An asparagine projects from one helix of this target, an ABM domain-containing protein, with valine, leucine and alanine side chains nearby and an arginine-bearing strand farther across the site. The binder is a nanobody, numbered sequentially along its chain and not by an antibody scheme. All structures and outcomes here are computed predictions, and none should be taken as a laboratory result.

Target sequence: MDGTGRIGRLMMMRAQPGRGSELADALVRVAEGLRGFPGCELYLVSQDRSAPDTVRVTEVWADEAAAQAALAAPAADSTAPSVNDVLAMLAGPPERVDVVPLGGVGAGDAGR

Starting binder: EVQLVESGGGLVQAGGSLRLSCVASGITDGLEFVAWYRQPPGNERDWVATIQGKKRDYADSVKGRFTVSRDNAKNTLYLQMNSLEPEDTATYYCWDFQNNIWGQGTLVTVSS

The two are predicted to dock like this:
């Protein structure tokens, strides 16, 4: 295991029927809570165009420690959904594919 | 190498109780974000309960009847199931979100 390299996660989450936009909104709020979080390089939320109850998150973290720290951190504010709030909206467990980020373009604007 | 093994499943009469265990091996940083899911015959896996740090959350269908707990010294997650109903019949799985690993499951059958 290379513990010094960037890690990536490709998440797929299926909302309970009809709750796809609610799930997507919750995940965008999760993403906003990660603004400026140390080691969070990408947290992109996308709703599947052909299956609106399916929402995908593409994550890139500086290392495993950063990703673990984000998972353990309290919500950025009291109105942000918790991971448990997200899990409760799902029709089944989230699917996760761990990947090695190799590079690319399109990092979002983190400034505000 | 991280592995999760569930045990404690079996046949129990409605109204009875059962305690499931999920023993983790190869984990060095404890079970910080772990969950129980269940899969009724012919259905998808449903979320049951989550431990995230000190926070514990439950699906509405099991609140007041099920209690999740963790013994970090033994790297073991428990699910205490009381007041069991036939609808609780399922294969129960534990999931470690940080390591992205599932156990193989333990079958619980609740007879009327």
């Amino acid at each position: 295991m290379d513990g010094t390299g960037r890690i990536g996660r490709l998440m797929m989450m299926r909302a309970q029927p009809g709750r796809g936009s609610e799930l997507a909104d919750a995940l965008v709020r999760v993403a906003e809570g990660l603004r400026g979080f140390p080691g969070c390089e990408l947290y992109l939320v996308s709703q599947d165009r052909s299956a609106p109850d399916t929402v995908r998150v593409t994550e890139v973290w500086a290392d495993e420690a950063a990703a673990q720290a984000a998972l353990a951190a309290p919500a950025a504010d009291s109105t942000a959904p918790s991971v448990n709030d997200v899990l409760a909206m799902l029709a089944g467990p989230p699917e996760r594919v761990d990947v090695v980020p190799l590079g690319g373009v399109g990092a979002g604007d983190a400034g505000r | 190498e991280v592995q999760l093994v569930e045990s404690g499943g079996g046949l129990v009469q409605a109204g009875g109780s059962l305690r499931l265990s999920c023993v983790a091996s190869g984990i060095t940083d404890g079970l910080e974000f772990v969950a129980w899911y269940r899969q009724p015959p012919g259905n998808e896996r449903d979320w049951v309960a989550t431990i995230q740090g000190k926070k514990r959350d439950y699906a509405d269908s099991v609140k007041g009847r099920f209690t999740v707990s963790r013994d970090n010294a033994k790297n073991t997650l428990y699910l205490q199931m009381n007041s069991l109903e036939p609808e609780d019949t399922a294969t129960y799985y534990c999931w470690d979100f940080q390591n992205n690993i599932w156990g193989q499951g333990t079958l619980v059958t609740v007879s009327s």

The binder's CDR2 faces target Asn84, its CDR3 lies along target Arg96, and its framework covers target Pro93. Every edit changes a binder residue, and each trial is compared with the parent sequence, the best design up to that point.

The first trial is Phe33→Val + Gln98→Asn. Phe33, in CDR1, rests on target Leu71 and Val83, while Gln98, in CDR3, makes a backbone hydrogen bond with target Arg96. In silico, the variant matches the parent sequence, which stays. Val33 reaches only Val83, but Asn98 keeps the backbone bond and picks up Leu71, perhaps compensating. Binder Glu44 and Asn100 lose polar contacts without evident cost.

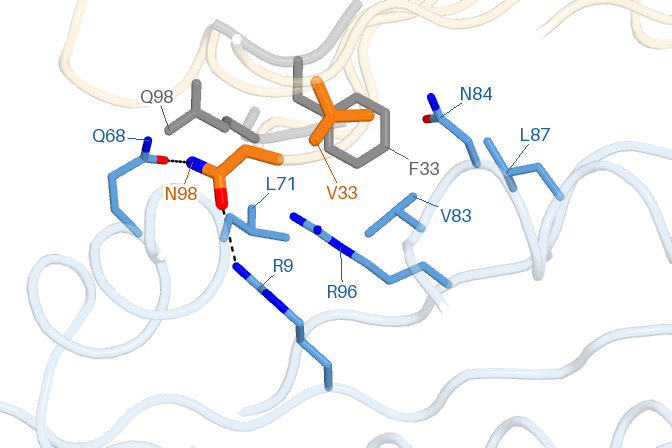
Phe33→Val + Gln98→Asn near target Leu71, Val83 and Arg96, with old side chains gray, new ones orange and target residues blue. Each close-up shows one of several predicted models, with close polar atoms joined by dashes; some don't hold up in repeat predictions, and the text doesn't count them.

In Asp57→Thr + Phe97→His, the CDR2 aspartate hydrogen-bonds to target Asn84, and the CDR3 phenylalanine touches target Met11 and Leu71, with a backbone bond to Arg96. The pair underperforms in silico. The model cannot place this variant reliably, though a polar histidine seems a poor fit for two hydrophobic neighbors.

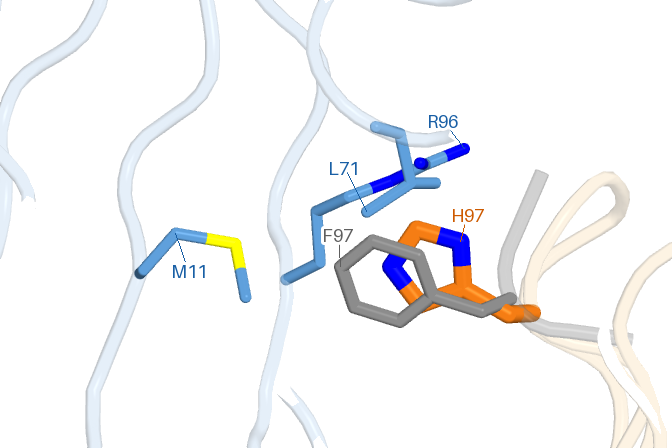
Phe97→His beside target Met11, Leu71 and Arg96.

Gln52→Leu + Phe97→Asn replaces the same ring, along with a CDR2 glutamine that bonds to the backbone of target Leu71. This too underperforms the parent sequence. Leu52 meets target Val83, and Asn97 retains only the backbone bond to target Arg96. Lost hydrophobic packing at 97 is a plausible cause.

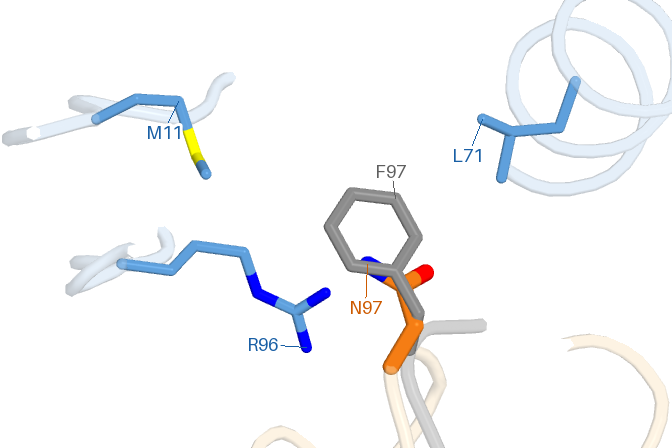
Phe97→Asn with target Met11, Leu71 and Arg96.

Next, Asp57→Lys + Gln98→Arg alters the residues bonded to target Asn84 and Arg96, respectively. The computed standing is essentially unchanged, so the parent sequence remains. Lys57 forms a salt bridge with target Asp85, and Arg98 bonds to target Gln68. These gains may be offset by lost hydrogen bonds, from position 57 to target Asn84 and from binder Asn100 to target Asp98.

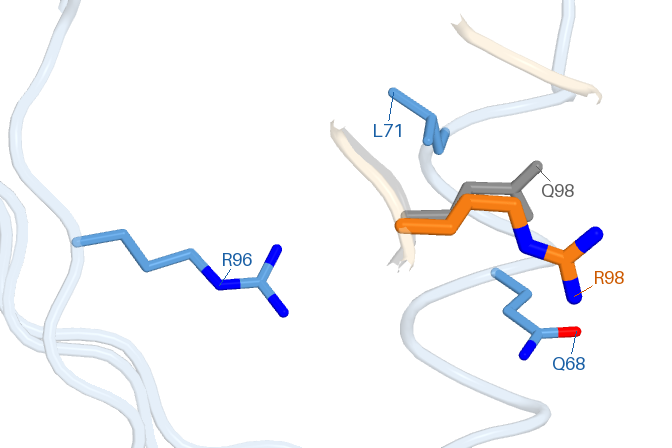
Gln98→Arg among target Gln68, Leu71 and Arg96.

Phe97→Arg + Asn100→Ile changes two CDR3 residues: the ring on target Met11 and Leu71, and an asparagine that lies against target Arg96, bonding to its backbone and to target Asp98. The variant underperforms by a wide margin, and no dependable pose emerges. Putting charge on a hydrophobic patch and removing an amide's hydrogen bonds could each be responsible.

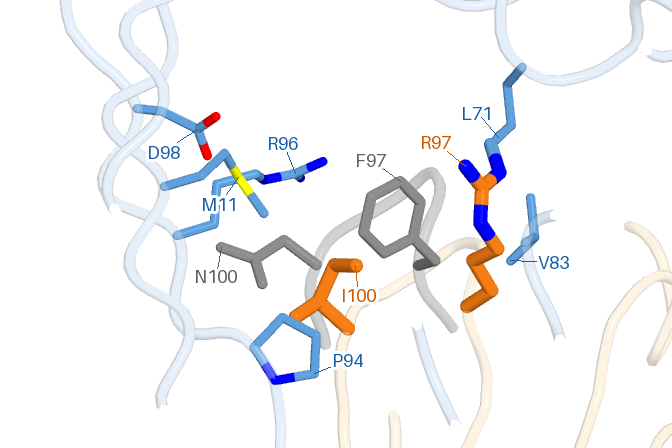
Phe97→Arg + Asn100→Ile near target Met11, Leu71, Arg96 and Asp98.

With Asp57→His + Asn100→Lys, the binder exchanges its partner for target Asn84 and its link to target Arg96 and Asp98. It underperforms severely in silico. The placement is uncertain, so repulsion between Lys100 and target Arg96 is only a conjecture.

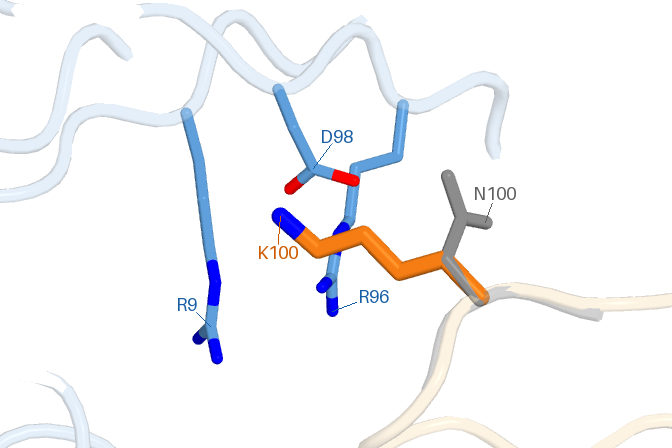
Asn100→Lys, laid onto the parent pose, with target Arg9, Arg96 and Asp98.

Lys55→Tyr + Asn100→Gln involves a CDR2 lysine that only grazes target Ser82 and, again, the asparagine at target Arg96 and Asp98. The result underperforms the parent sequence. Tyr55 merely brushes target Asn84, while Gln100 touches Arg96 without either hydrogen bond. Binder Gln52 and Phe97 also lose bonds, suggesting that the interface shifts, perhaps to accommodate the longer amide.

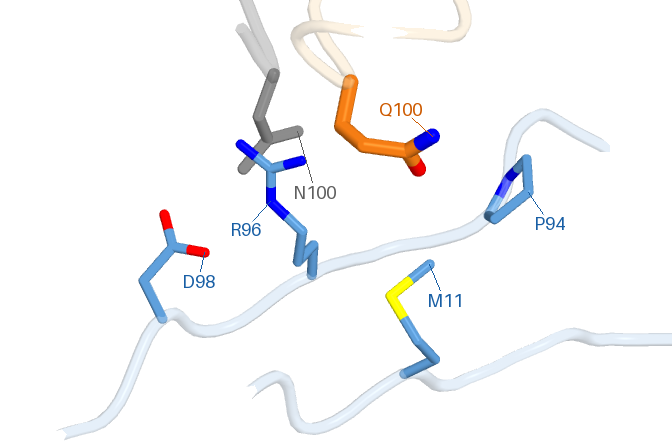
Asn100→Gln with target Pro94, Arg96 and Asp98.

In Asp57→Lys + Asn99→Arg, the aspartate is the one bonded to target Asn84, and the CDR3 asparagine hardly reaches target Arg96. The variant runs level in silico and is not kept. Arg99 stays peripheral, and Lys57 again pairs with target Asp85 as binder Gln52 and Asn100 each lose a bond. That salt bridge apparently brings no net gain in this setting.

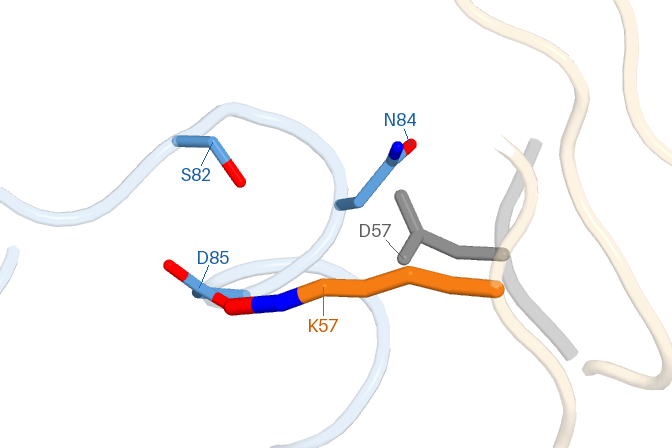
Asp57→Lys beside target Ser82, Asn84 and Asp85.

Phe33→Tyr + Gln52→Glu modifies the ring on target Leu71 and Val83 and the amide bonded to the Leu71 backbone. This design outperforms the parent sequence in silico, and both edits carry forward. Tyr33 covers target Leu71 and Ala72, while Glu52 and binder Phe97 settle against target Val83. Better packing on the helices may outweigh the hydrogen bonds CDR3 gives up to target Arg96 and Asp98, although neither edit can be credited separately.

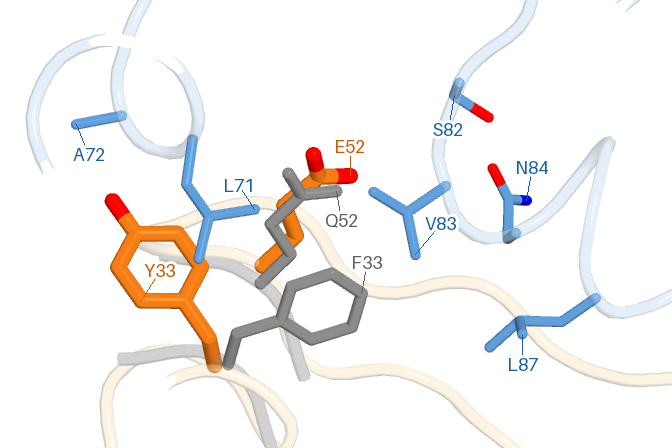
Phe33→Tyr + Gln52→Glu facing target Leu71, Ala72 and Val83.

Tyr33→Leu + Asn100→Gln swaps the ring on target Leu71 and Ala72 and lengthens the asparagine, which now simply rests on target Arg96. It underperforms heavily, with no trustworthy pose. Since valine was tolerated at 33 earlier, loss of the ring need not be the whole explanation.

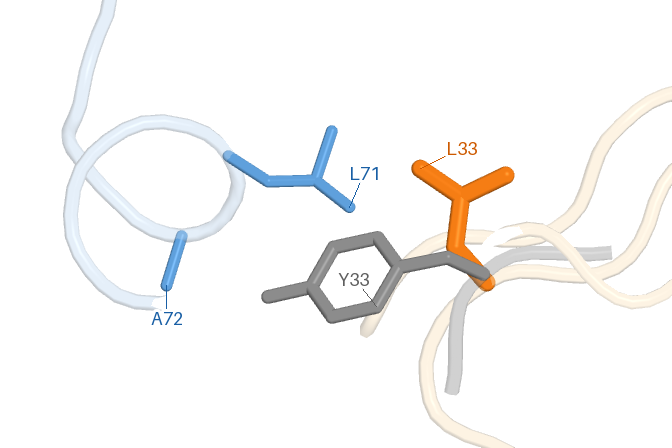
Tyr33→Leu, overlaid on the parent pose, near target Leu71 and Ala72.

Tyr33→Phe + Asn100→Leu revisits those two positions, at target Leu71 and Ala72 and at Arg96. Again the variant underperforms by a large margin and cannot be placed with confidence. Phenylalanine served in the starting binder, so suspicion leans toward Leu100, a hydrophobic residue beside charged ones.

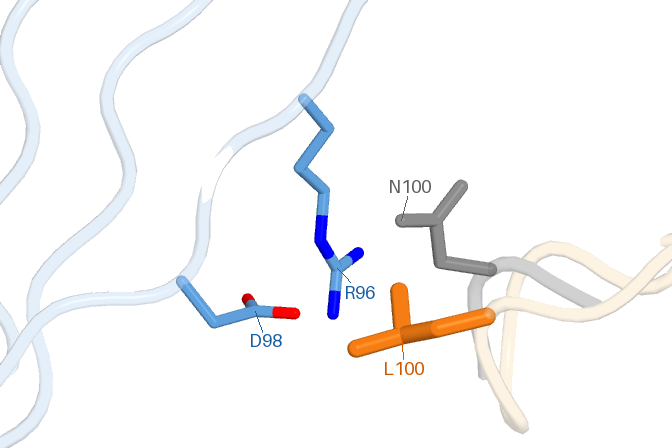
Asn100→Leu, superimposed on the parent pose, with target Arg96 and Asp98.

Thr50→Ser + Asp57→Lys changes two CDR2 residues that both lean on target Asn84. In silico, it outperforms by a wide margin and becomes the parent sequence. Ser50 hydrogen-bonds to Asn84, and Lys57 lies across target Asn84, Asp85 and Ala88, forming a salt bridge with Asp85. Binder Glu52 gains bonds to target Ser82 and the backbone of Val83 and Asn84. Because Lys57 brought no gain in earlier trials, the benefit probably depends on its new neighbors, with the smaller serine perhaps letting the loop seat more closely.

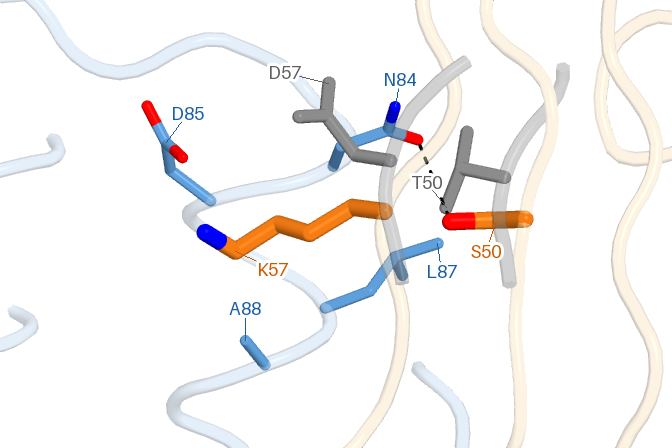
Thr50→Ser + Asp57→Lys around target Asn84, Asp85 and Ala88.

Ile51→Leu + Glu52→Ala alters a CDR2 residue that scarcely contacts target Asn84 and the glutamate bonded to target Ser82, Val83 and Asn84. The variant holds even in silico, leaving the parent sequence in place. Leu51 remains marginal, and Ala52 makes none of the glutamate's bonds. The contacts do not explain this tolerance, which suggests those bonds are dispensable.

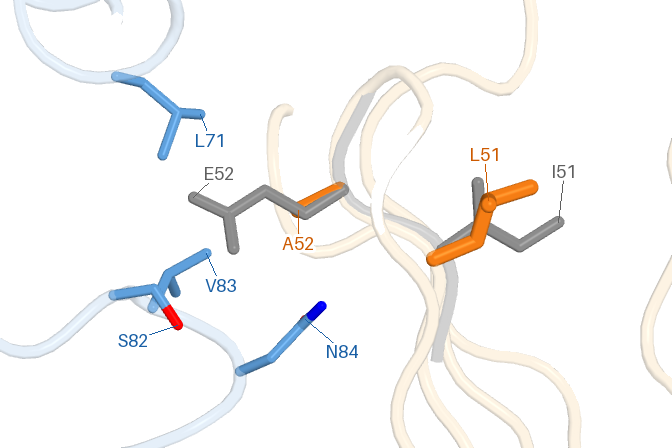
Ile51→Leu + Glu52→Ala near target Ser82, Val83 and Asn84.

For Tyr33→Ser + Glu52→Tyr, the outgoing residues are the ring on target Leu71 and that same bonded glutamate. The combination underperforms. Ser33 almost loses Leu71, while Tyr52 bonds to its backbone and spreads over target Leu71, Pro74, Ser82 and Val83. The new ring's broad contact seemingly cannot replace what the original pair provides.

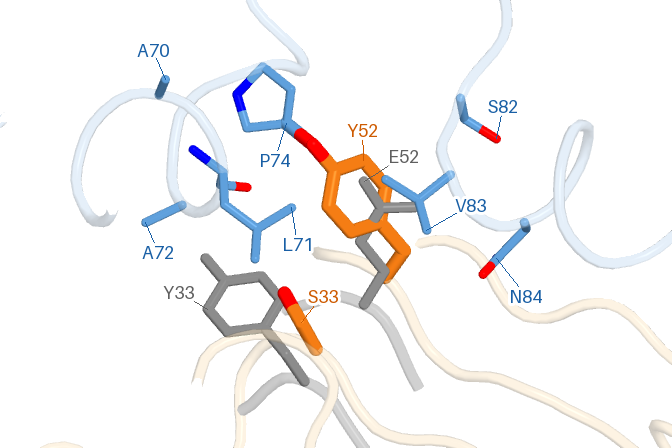
Tyr33→Ser + Glu52→Tyr among target Leu71, Pro74, Ser82 and Val83.

Glu52→Arg + Asn100→Asp reverses the charge beside target Ser82, Val83 and Asn84 and introduces one beside target Arg96. It underperforms in silico. Arg52 redirects its bonds to the backbone of target Leu71 and Ala73, and Asp100 touches Arg96 without forming a salt bridge. An acid near target Asp98 may be unwelcome, but the edits cannot be separated.

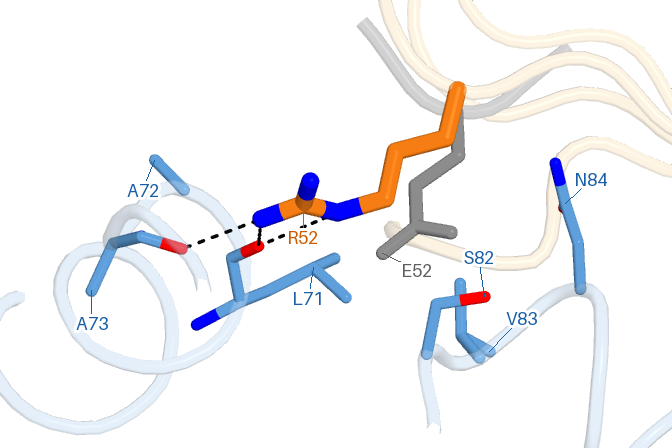
Glu52→Arg with target Leu71, Ala73 and Val83.

Lys57→Met + Asn100→Tyr replaces the lysine paired with target Asp85 and the asparagine on target Arg96. The variant underperforms the parent sequence. Tyr100 bonds to the backbone of target Pro94 and Arg96, but Met57 keeps only target Asn84. Losing the salt bridge and the contact with target Ala88 may cost more than the tyrosine adds.

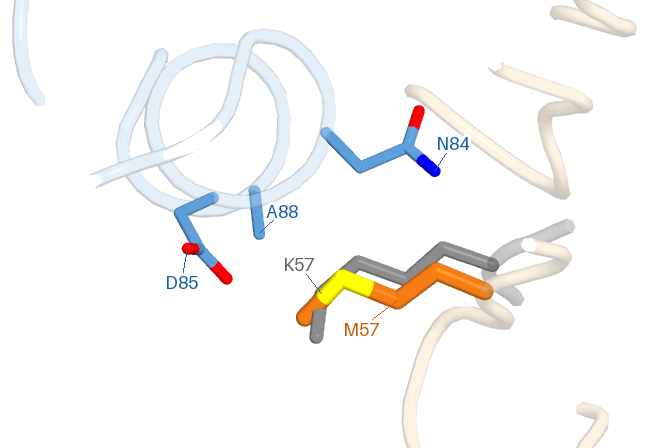
Lys57→Met beside target Asn84, Asp85 and Ala88.

In Ser50→Thr + Gln98→Leu, the serine bonds to target Asn84 and the glutamine now rests on target Leu71. The pair underperforms sharply in silico. Thr50 keeps the bond and presses on Asn84, Leu98 adds contact with target Gln68, and binder Lys57 stops packing against target Asp85. The restored methyl group may crowd CDR2, though Leu98 could share the blame.

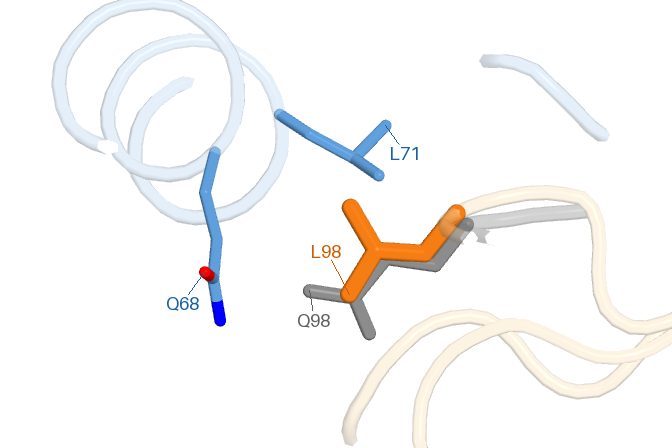
Gln98→Leu near target Gln68 and Leu71.

Glu52→Ser + Lys57→Leu removes two CDR2 charges, one bonded along target Ser82 to Asn84 and the other paired with target Asp85. This variant underperforms. Ser52 hardly meets the target, and Leu57 touches only Asn84. As alanine was tolerated at 52, losing the lysine is the likelier cause.

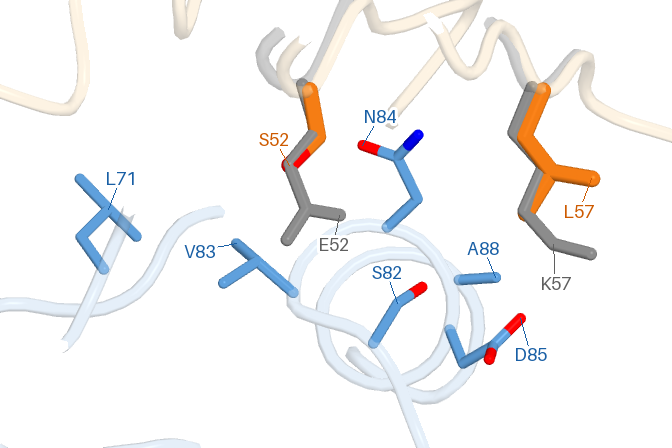
Glu52→Ser + Lys57→Leu along target Ser82, Val83, Asn84 and Asp85.

Ser50→Trp + Asn100→Tyr enlarges the residues at target Asn84 and Arg96. In silico, it underperforms drastically, and no reliable pose is found. Tyr100 allowed a defined pose earlier, so the likelier problem is tryptophan's bulk against Asn84.

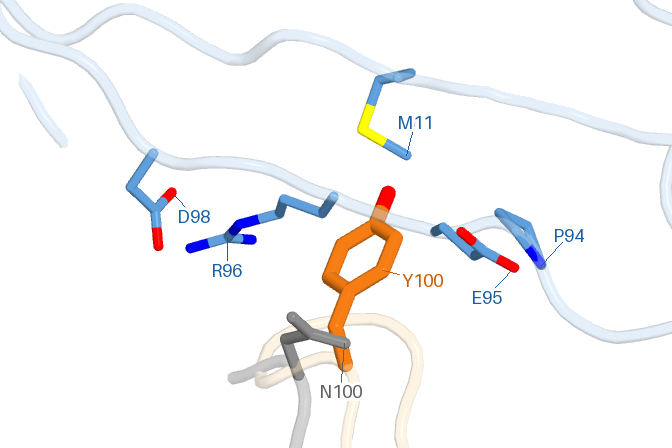
Asn100→Tyr with target Pro94, Glu95 and Arg96.

The best design overall carries Phe33→Tyr + Thr50→Ser + Gln52→Glu + Asp57→Lys. It far outperforms the starting binder in silico, and its interface is predicted with confidence.

Final binder: EVQLVESGGGLVQAGGSLRLSCVASGITDGLEYVAWYRQPPGNERDWVASIEGKKRKYADSVKGRFTVSRDNAKNTLYLQMNSLEPEDTATYYCWDFQNNIWGQGTLVTVSS

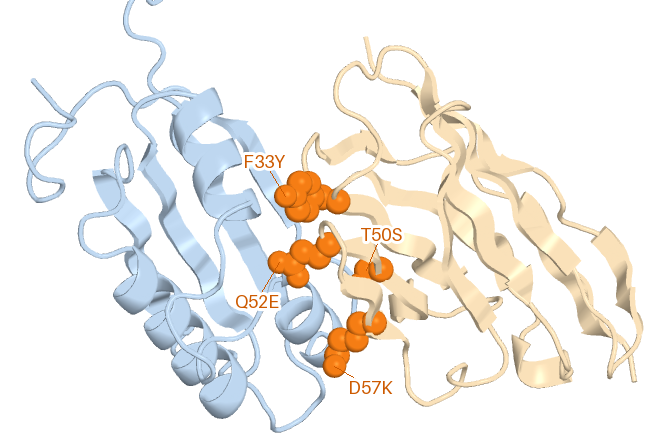
The final complex, with the target pale blue, the binder pale orange and the side chains that differ from the start as orange spheres.

The predictions favor a CDR2 fitted closely around target Asn84, with a small hydrogen-bonding serine at binder position 50 and a lysine at 57 reaching target Asp85. Glutamate suits 52, although alanine appears tolerated. The hydrophobic patch at target Leu71 and Val83 is best served by Tyr33 and Phe97, with Gln98 alongside. Asparagine is favored at 100, against target Arg96, since every variant replacing it underperforms, albeit always with a second edit.

The remaining support comes from binder residues that no trial changes. Tyr37, Arg45 and Trp102 cover target Pro93, Trp47 and Trp95 share target Leu87, and Glu44 pairs with target Arg14. The predictions argue against bulk at 50, uncharged replacements for Lys57, polar or charged residues at 97, and substitutions at 100, even ones that add contacts.